# Varying a minibinder against a Verrucomicrobiota NUDIX protein

The target is a NUDIX domain-containing protein from Verrucomicrobiota.

Target sequence: MAESPFKFCSNCGGNDWIARSVREFQCGPCGHRHFITSIPAAVALVLDAEDRLLVIRRGHEPGLGRLGLPGGVIEPEETAEMAAARETQEEVGIDLPASAFTYLASLNNRYLFQGYEWPTIDLCYVARVPDFSRVVIQPSEVMETLVCALEDVPLEEFAFKSNAEAIRRLRARQTSVRAL

Starting binder: GESLDDHIKKVTRRIEKLPNAEEVLGSQARILKRANEKGYSDEEKKERLEYLLSQSELYNKVMKR

Modelled complex:
């Protein structure tokens, strides 16, 4: 029988659980149903005309001071492309339409905060700009930006393994295109 | 320790700062009502409120990712 990942029921404070499936736990005392669902997030891999990648240094936990990519949770009524565009504008000031974002990969991640983990599904997109001269950081989200040739990005410094894997996927795609 | 009433005030102030405060305040009220009905101690009530706050802050932190 699967053990509940929920300590206390959000509806009544109870802590007796009925496992209904691998993703559903029902509170015994009040019957309230709780679900484990990966939260959808969008991640933006933004390249300049020289195929250099815009990388951020995270300005908040989790992973404060580690590397990241522009991105965030997809809001109600947003597509993943809309979220990628919004987060890119909010965090680094790059203003692009959702249509500029091309799908790269979907990758699992776990978001650790204060000893709690939350599963996410990272929907990763590529967009292109002429250069990064107009970047303006949001200081509460981003400490600094780095512009790196794709092959030089230090993958081990990333807070999220999904970001590093997205970069590996983009490297592989770029190699295949050159070989054509 | 901290009295239950003082704890509730502190938790409530932090909940009110959340984007989904109305929803979380509703959860707080239901938890306290049920805890009173079941005869939970003040410490058991505080533990449940800290968990609610923790999870709500985590949820909103993830949403800002």

Every structure and binding effect described here is computed, and none is measured.

## The binder's C-terminal end

Lys64Arg + Arg65Gln leaves predicted affinity about the same, so the starting binder remains the parent sequence, the one each candidate is built on and compared with. Binder Arg65 lies against target Tyr111 and Phe160 and forms a salt bridge with Asp122, whereas glutamine only grazes target Val73. Position 64 makes little contact either way, so the terminal arginine's interactions appear dispensable.

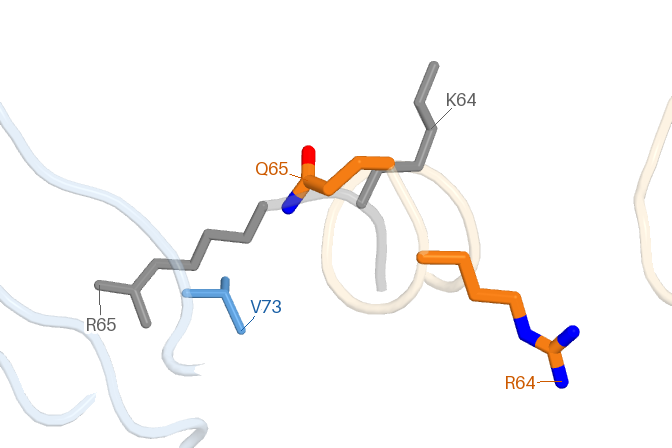
Arg65Gln and Lys64Arg near target Val73, with old side chains in gray, new ones in orange and target residues in blue. In every panel, a dashed line is a polar contact in that particular model; the discussion ignores those that don't recur across predictions.

Met63Ala also makes no clear difference to predicted binding. Alanine gives up most of methionine's contact with target Val73, suggesting that this hydrophobic contact at the end of helix 3 contributes little.

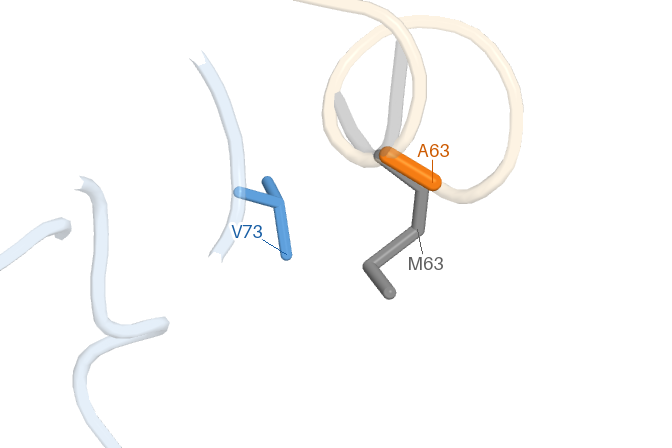
Met63Ala beside target Val73.

## Along the target's N-terminal loop

Arg30Leu + Arg48Leu + Tyr51Met is a far poorer predicted binder. In the parent sequence, Arg30 on helix 2 hydrogen-bonds to target Asn11, while Arg48 and Tyr51 on helix 3 rest against target Phe8 and bond to the loop's backbone. The candidate cannot be placed reliably, but hydrophobic replacements would plausibly forfeit these hydrogen bonds.

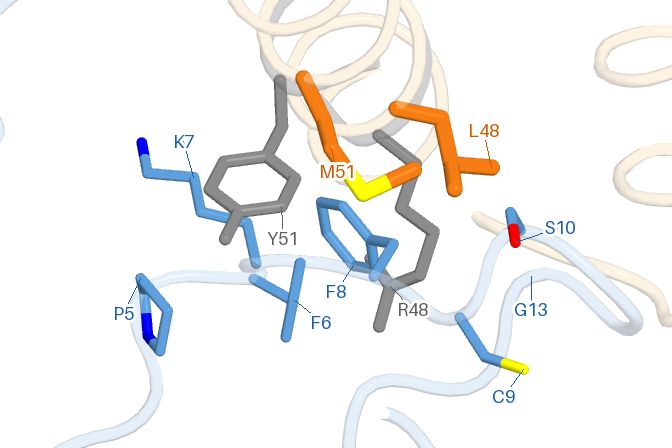
Tyr51Met and Arg48Leu with target Lys7, Phe8 and Gly13.

With Tyr40Met + Glu47Lys + Arg65Ser, predicted affinity decreases sharply, and no dependable complex emerges. Binder Tyr40 only skims the target and Arg65 has already tolerated a change, so suspicion falls on Glu47. It pairs with target Lys7, which a lysine could repel.

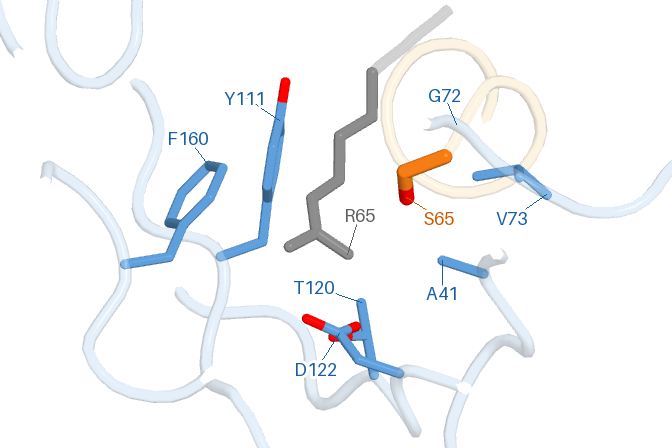
Arg65Ser, overlaid on the parent's pose, near target Tyr111, Asp122 and Phe160.

Glu47Lys + Arg48Lys + Met63Phe brings another large predicted loss, with an uncertain binding arrangement. The charge reversal opposite target Lys7 recurs. Lysine may also fail to reproduce Arg48's bond to the target's Gly13 backbone, and phenylalanine adds bulk near target Val73, so the blame cannot be assigned.

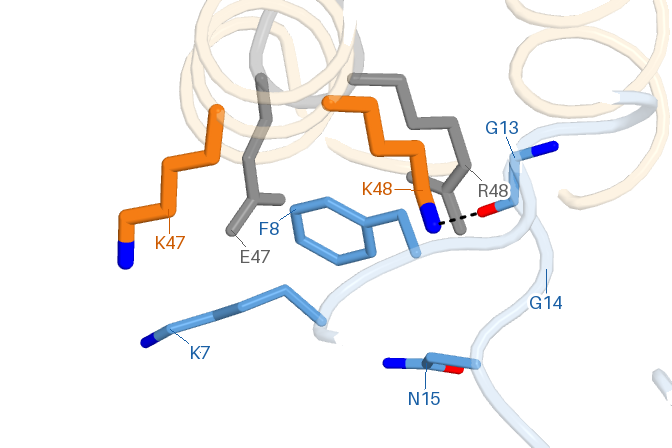
Arg48Lys and Glu47Lys with target Lys7, Phe8 and Gly13.

## Beside target Tyr111

Val62His is about as likely to bind as the parent sequence, by the model, and is not kept. Valine nestles against target Ile39 and Tyr111, while histidine scarcely reaches Tyr111. The binder's Arg65 salt bridge also disappears. New contacts may compensate: binder Arg34, Gln55 and Met63 now meet target Pro29, Trp118 and Tyr111, respectively.

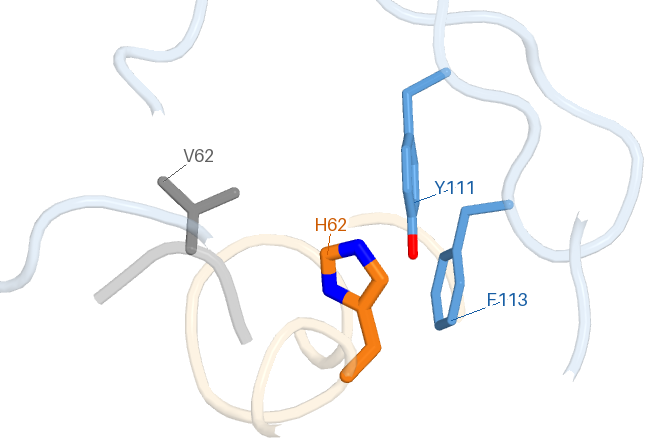
Val62His near target Tyr111 and Phe113, with the parent overlaid on the new pose.

Val62Ile + Lys64Arg produces a large predicted loss, leaving the model unsure where the binder sits. The parent's contacts do not explain this. Both substitutions are conservative, binder Lys64 only brushes target Glu141, and both positions have tolerated changes.

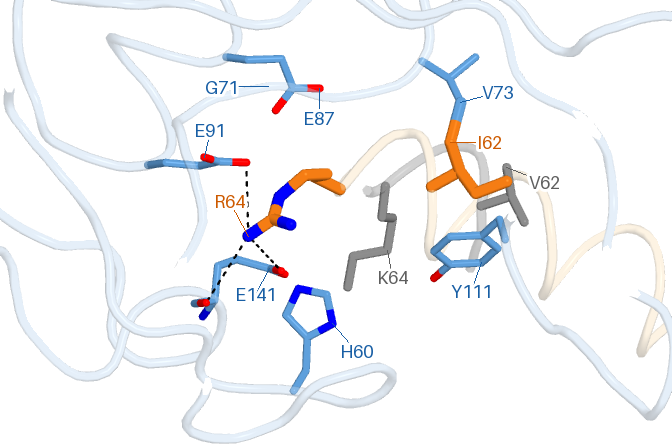
Val62Ile and Lys64Arg with target Val73, Tyr111 and Glu141.

## Across the target's loop and aromatic patch

Arg30Asn + Arg48Gln + Leu58Met is less likely to bind, by the model, and has no trustworthy placement. The amides can still hydrogen-bond, but may be too short to reach target Asn11 and Gly13 as the arginines do. Replacing binder Leu58 could also disturb its fit against the target's aromatic patch of Phe113, Tyr116 and Trp118.

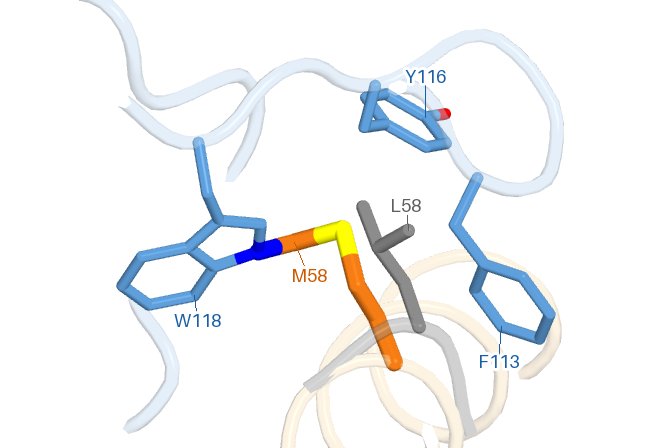
Leu58Met against target Phe113, Tyr116 and Trp118.

For Ile31Gln + Glu47Met, predicted affinity falls steeply. In the parent sequence, Ile31 covers target Cys12 and Gly13. The candidate's geometry is unresolved, but putting a polar group at that packing site and removing the charge partner of target Lys7 could each be costly.

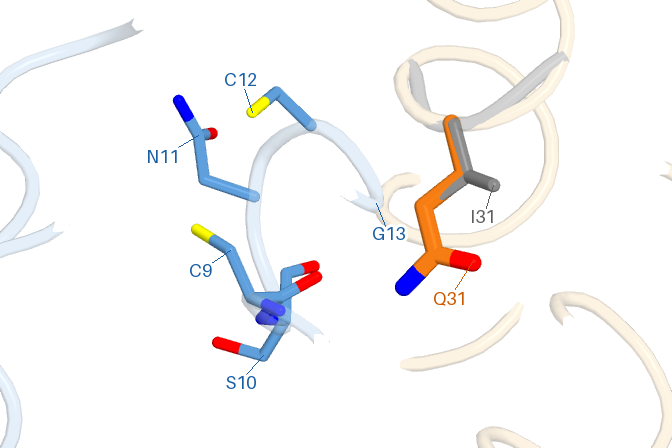
Ile31Gln, overlaid on the parent's pose, beside target Cys9 through Gly13.

Gln55Arg increases predicted affinity and becomes the parent sequence. From the middle of helix 3, glutamine hardly reaches target Tyr116 and Trp118, whereas arginine lies against both. Its long chain and flat, positively charged tip suit aromatic rings, a likely reason for the effect of this single substitution.

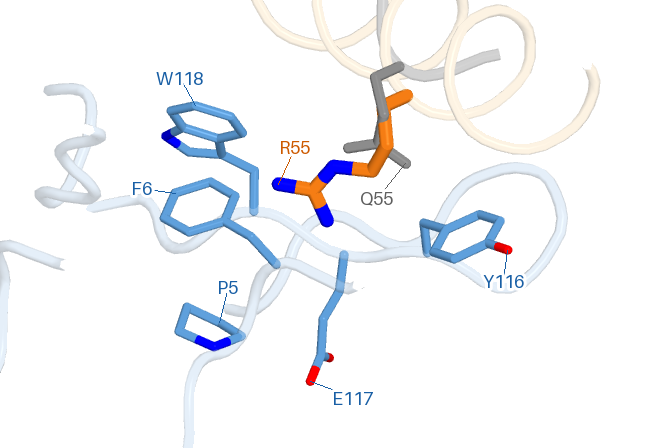
Gln55Arg with target Phe6, Tyr116 and Trp118.

Arg34Met + Arg55Lys + Val62Met is a poorer predicted binder than this new parent. Met34 keeps the contact with target Cys12, Met62 extends to target Val73 and Trp118, and binder Lys64 gains salt bridges to target Glu87 and Glu91. However, Lys55 lacks arginine's contact with Trp118, and hydrogen bonds to target Gln114 and Tyr111 disappear. These losses may outweigh the additions.

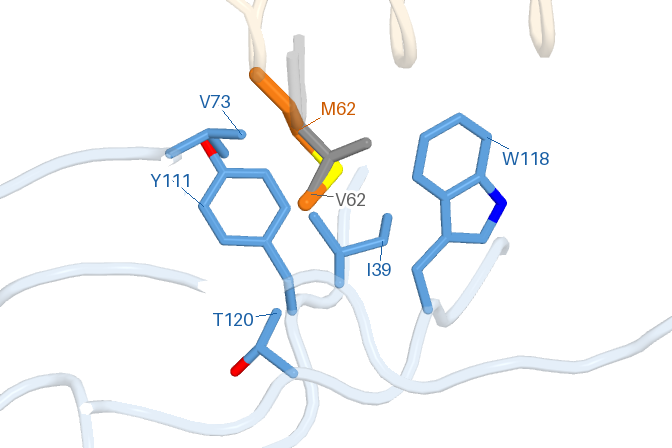
Val62Met among target Ile39, Val73, Tyr111 and Trp118.

Arg30Tyr + Arg48His + Tyr51Ile is much less likely to bind, by the model, which finds no convincing complex. The replaced side chains hydrogen-bond to target Asn11 and the backbones of Gly13 and Lys7. A second set of replacements faring badly suggests that the loop needs the reach and polar groups of at least some of the originals.

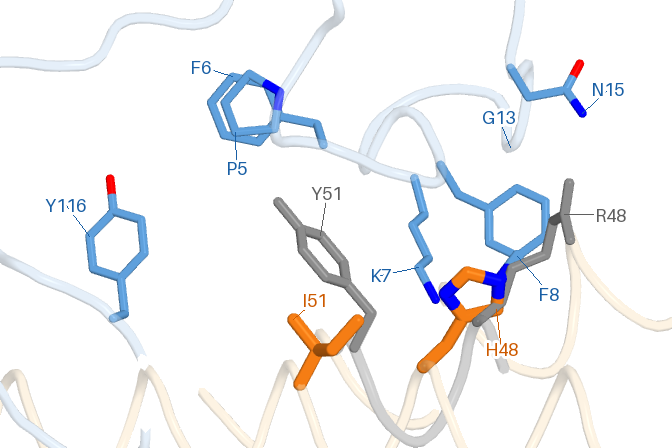
Tyr51Ile and Arg48His near target Lys7, Phe8, Gly13 and Tyr116.

## The middle of helix 3 and its neighbors

Ser54Asp + Arg55Met + Lys61Ala gives a predicted gain, and all three substitutions are carried forward. Asp54 touches target Tyr116 as serine does, and Met55 still spans Tyr116 and Trp118. Ala61 drops lysine's bond to the target's Glu61 backbone, but retains contact with Phe113 and a bond from its own backbone to Tyr111. Binder Tyr59 loses touch with Trp118. These contacts offer no clear reason for the improvement.

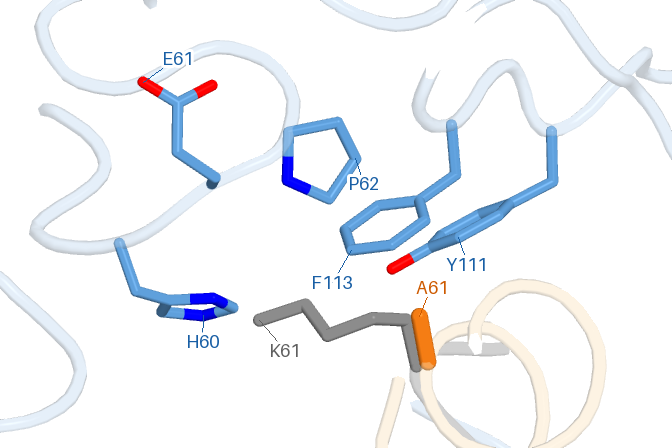
Lys61Ala with target Glu61, Tyr111 and Phe113.

Glu47Arg + Met55Leu decreases predicted affinity. Arg47 still rests on target Phe8 but cannot form the salt bridge with Lys7, and the shorter, branched Leu55 meets target Trp118 without Tyr116. Either change could be responsible.

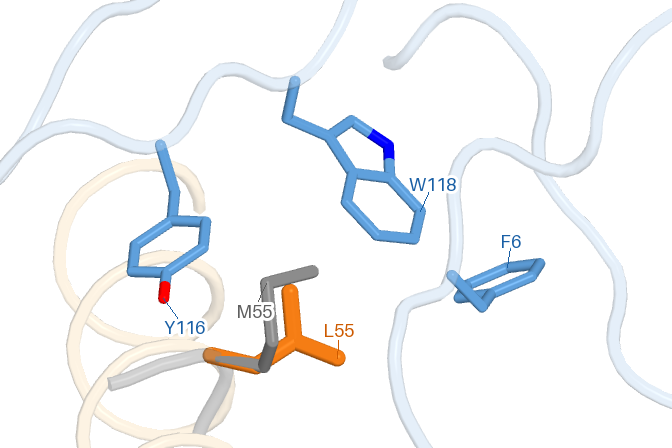
Met55Leu near target Phe6, Tyr116 and Trp118.

Met55Arg + Leu58Ser is a better predicted binder and takes over as the parent sequence. Arg55 contacts target Phe6 as well as Tyr116 and Trp118. Ser58 stays against the latter two rings and adds hydrogen bonds to Trp118 and the backbone of target Phe113, which leucine's side chain cannot make. Both substitutions may contribute, despite the loss of bonds to target Gln114 and the Asn11 backbone.

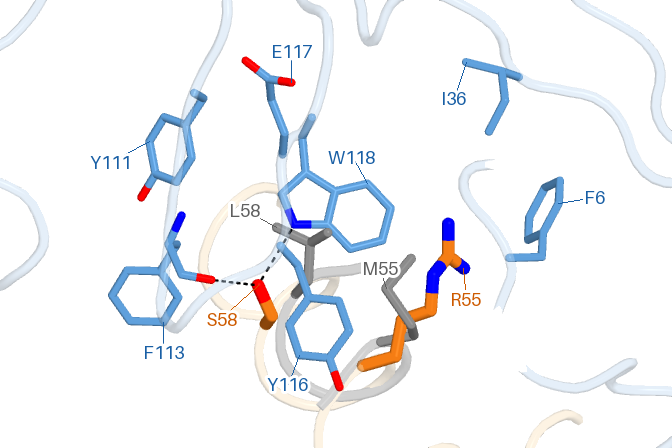
Leu58Ser and Met55Arg with target Phe6, Phe113, Tyr116 and Trp118.

Ile31Leu + Tyr51Asp + Arg65Met results in a predicted loss. Leu31 keeps target Cys12 but misses Ser10 and Gly13, Asp51 trades a bond to the target's Lys7 backbone for one to Tyr116, and binder Ser27 lets go of Ser10. Met65 forfeits the salt bridge to target Asp122, but earlier candidates tolerate that, so reduced contact with the loop seems the likelier cause.

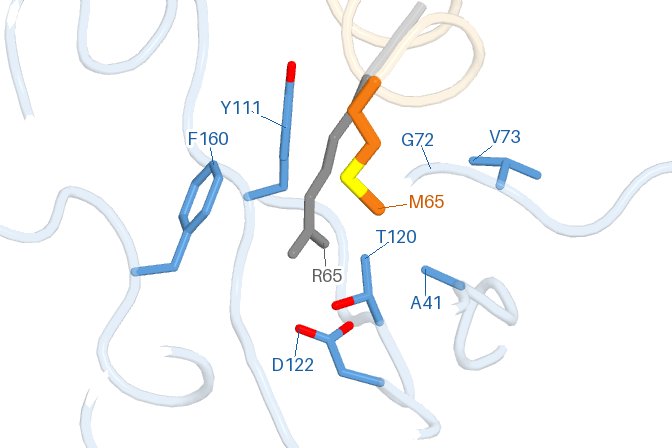
Arg65Met near target Val73, Tyr111, Thr120 and Asp122.

With Glu47Gln + Arg55Trp + Ser58Phe, the binder is far less likely to bind, by the model. Neutral Gln47 loses the salt bridge to target Lys7. The new rings both touch target Phe113 and Trp118, but neither keeps Tyr116, and serine's hydrogen bonds are gone. Aromatic bulk apparently does not make up for these combined losses.

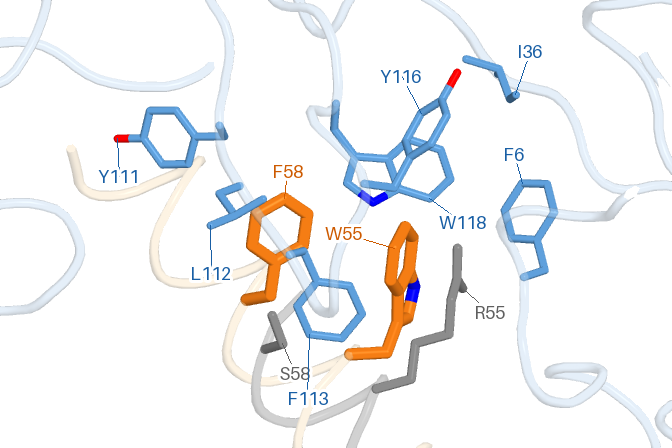
Ser58Phe and Arg55Trp among target Tyr111, Phe113, Tyr116 and Trp118.

## The whole interface

The best candidate overall carries Ser54Asp + Gln55Arg + Leu58Ser + Lys61Ala and is a far better predicted binder than the starting sequence.

Final binder: GESLDDHIKKVTRRIEKLPNAEEVLGSQARILKRANEKGYSDEEKKERLEYLLDRSESYNAVMKR

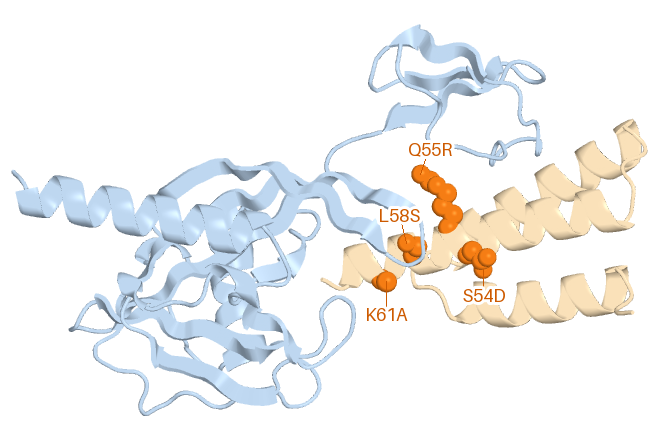
The final complex, with the target in pale blue, the binder in pale orange and side chains that differ from the start as orange spheres.

The predictions favor a binder that engages two regions of the target. At the N-terminal loop, they favor an acidic Glu47 opposite target Lys7, long hydrogen-bonding side chains at binder Arg30, Arg48 and Tyr51, and hydrophobic packing from Ile31. Every candidate that alters these positions fares worse, although none is changed alone.

At the aromatic patch, they favor a long, flexible side chain at binder position 55 that reaches both target Tyr116 and Trp118. Arginine has the clearest support, and methionine also spans the pair. A small hydrogen-bonding serine suits position 58, and Asp54 and Ala61 are compatible, though the evidence for all three comes from combined substitutions.

The binder's C-terminal end is less specific, tolerating His62, Ala63 or Gln65, yet even conservative changes there can bring a large predicted loss. Above all, the predictions argue against removing or reversing the charge at position 47, stripping hydrogen bonds from the target's loop, and giving up either target ring at position 55.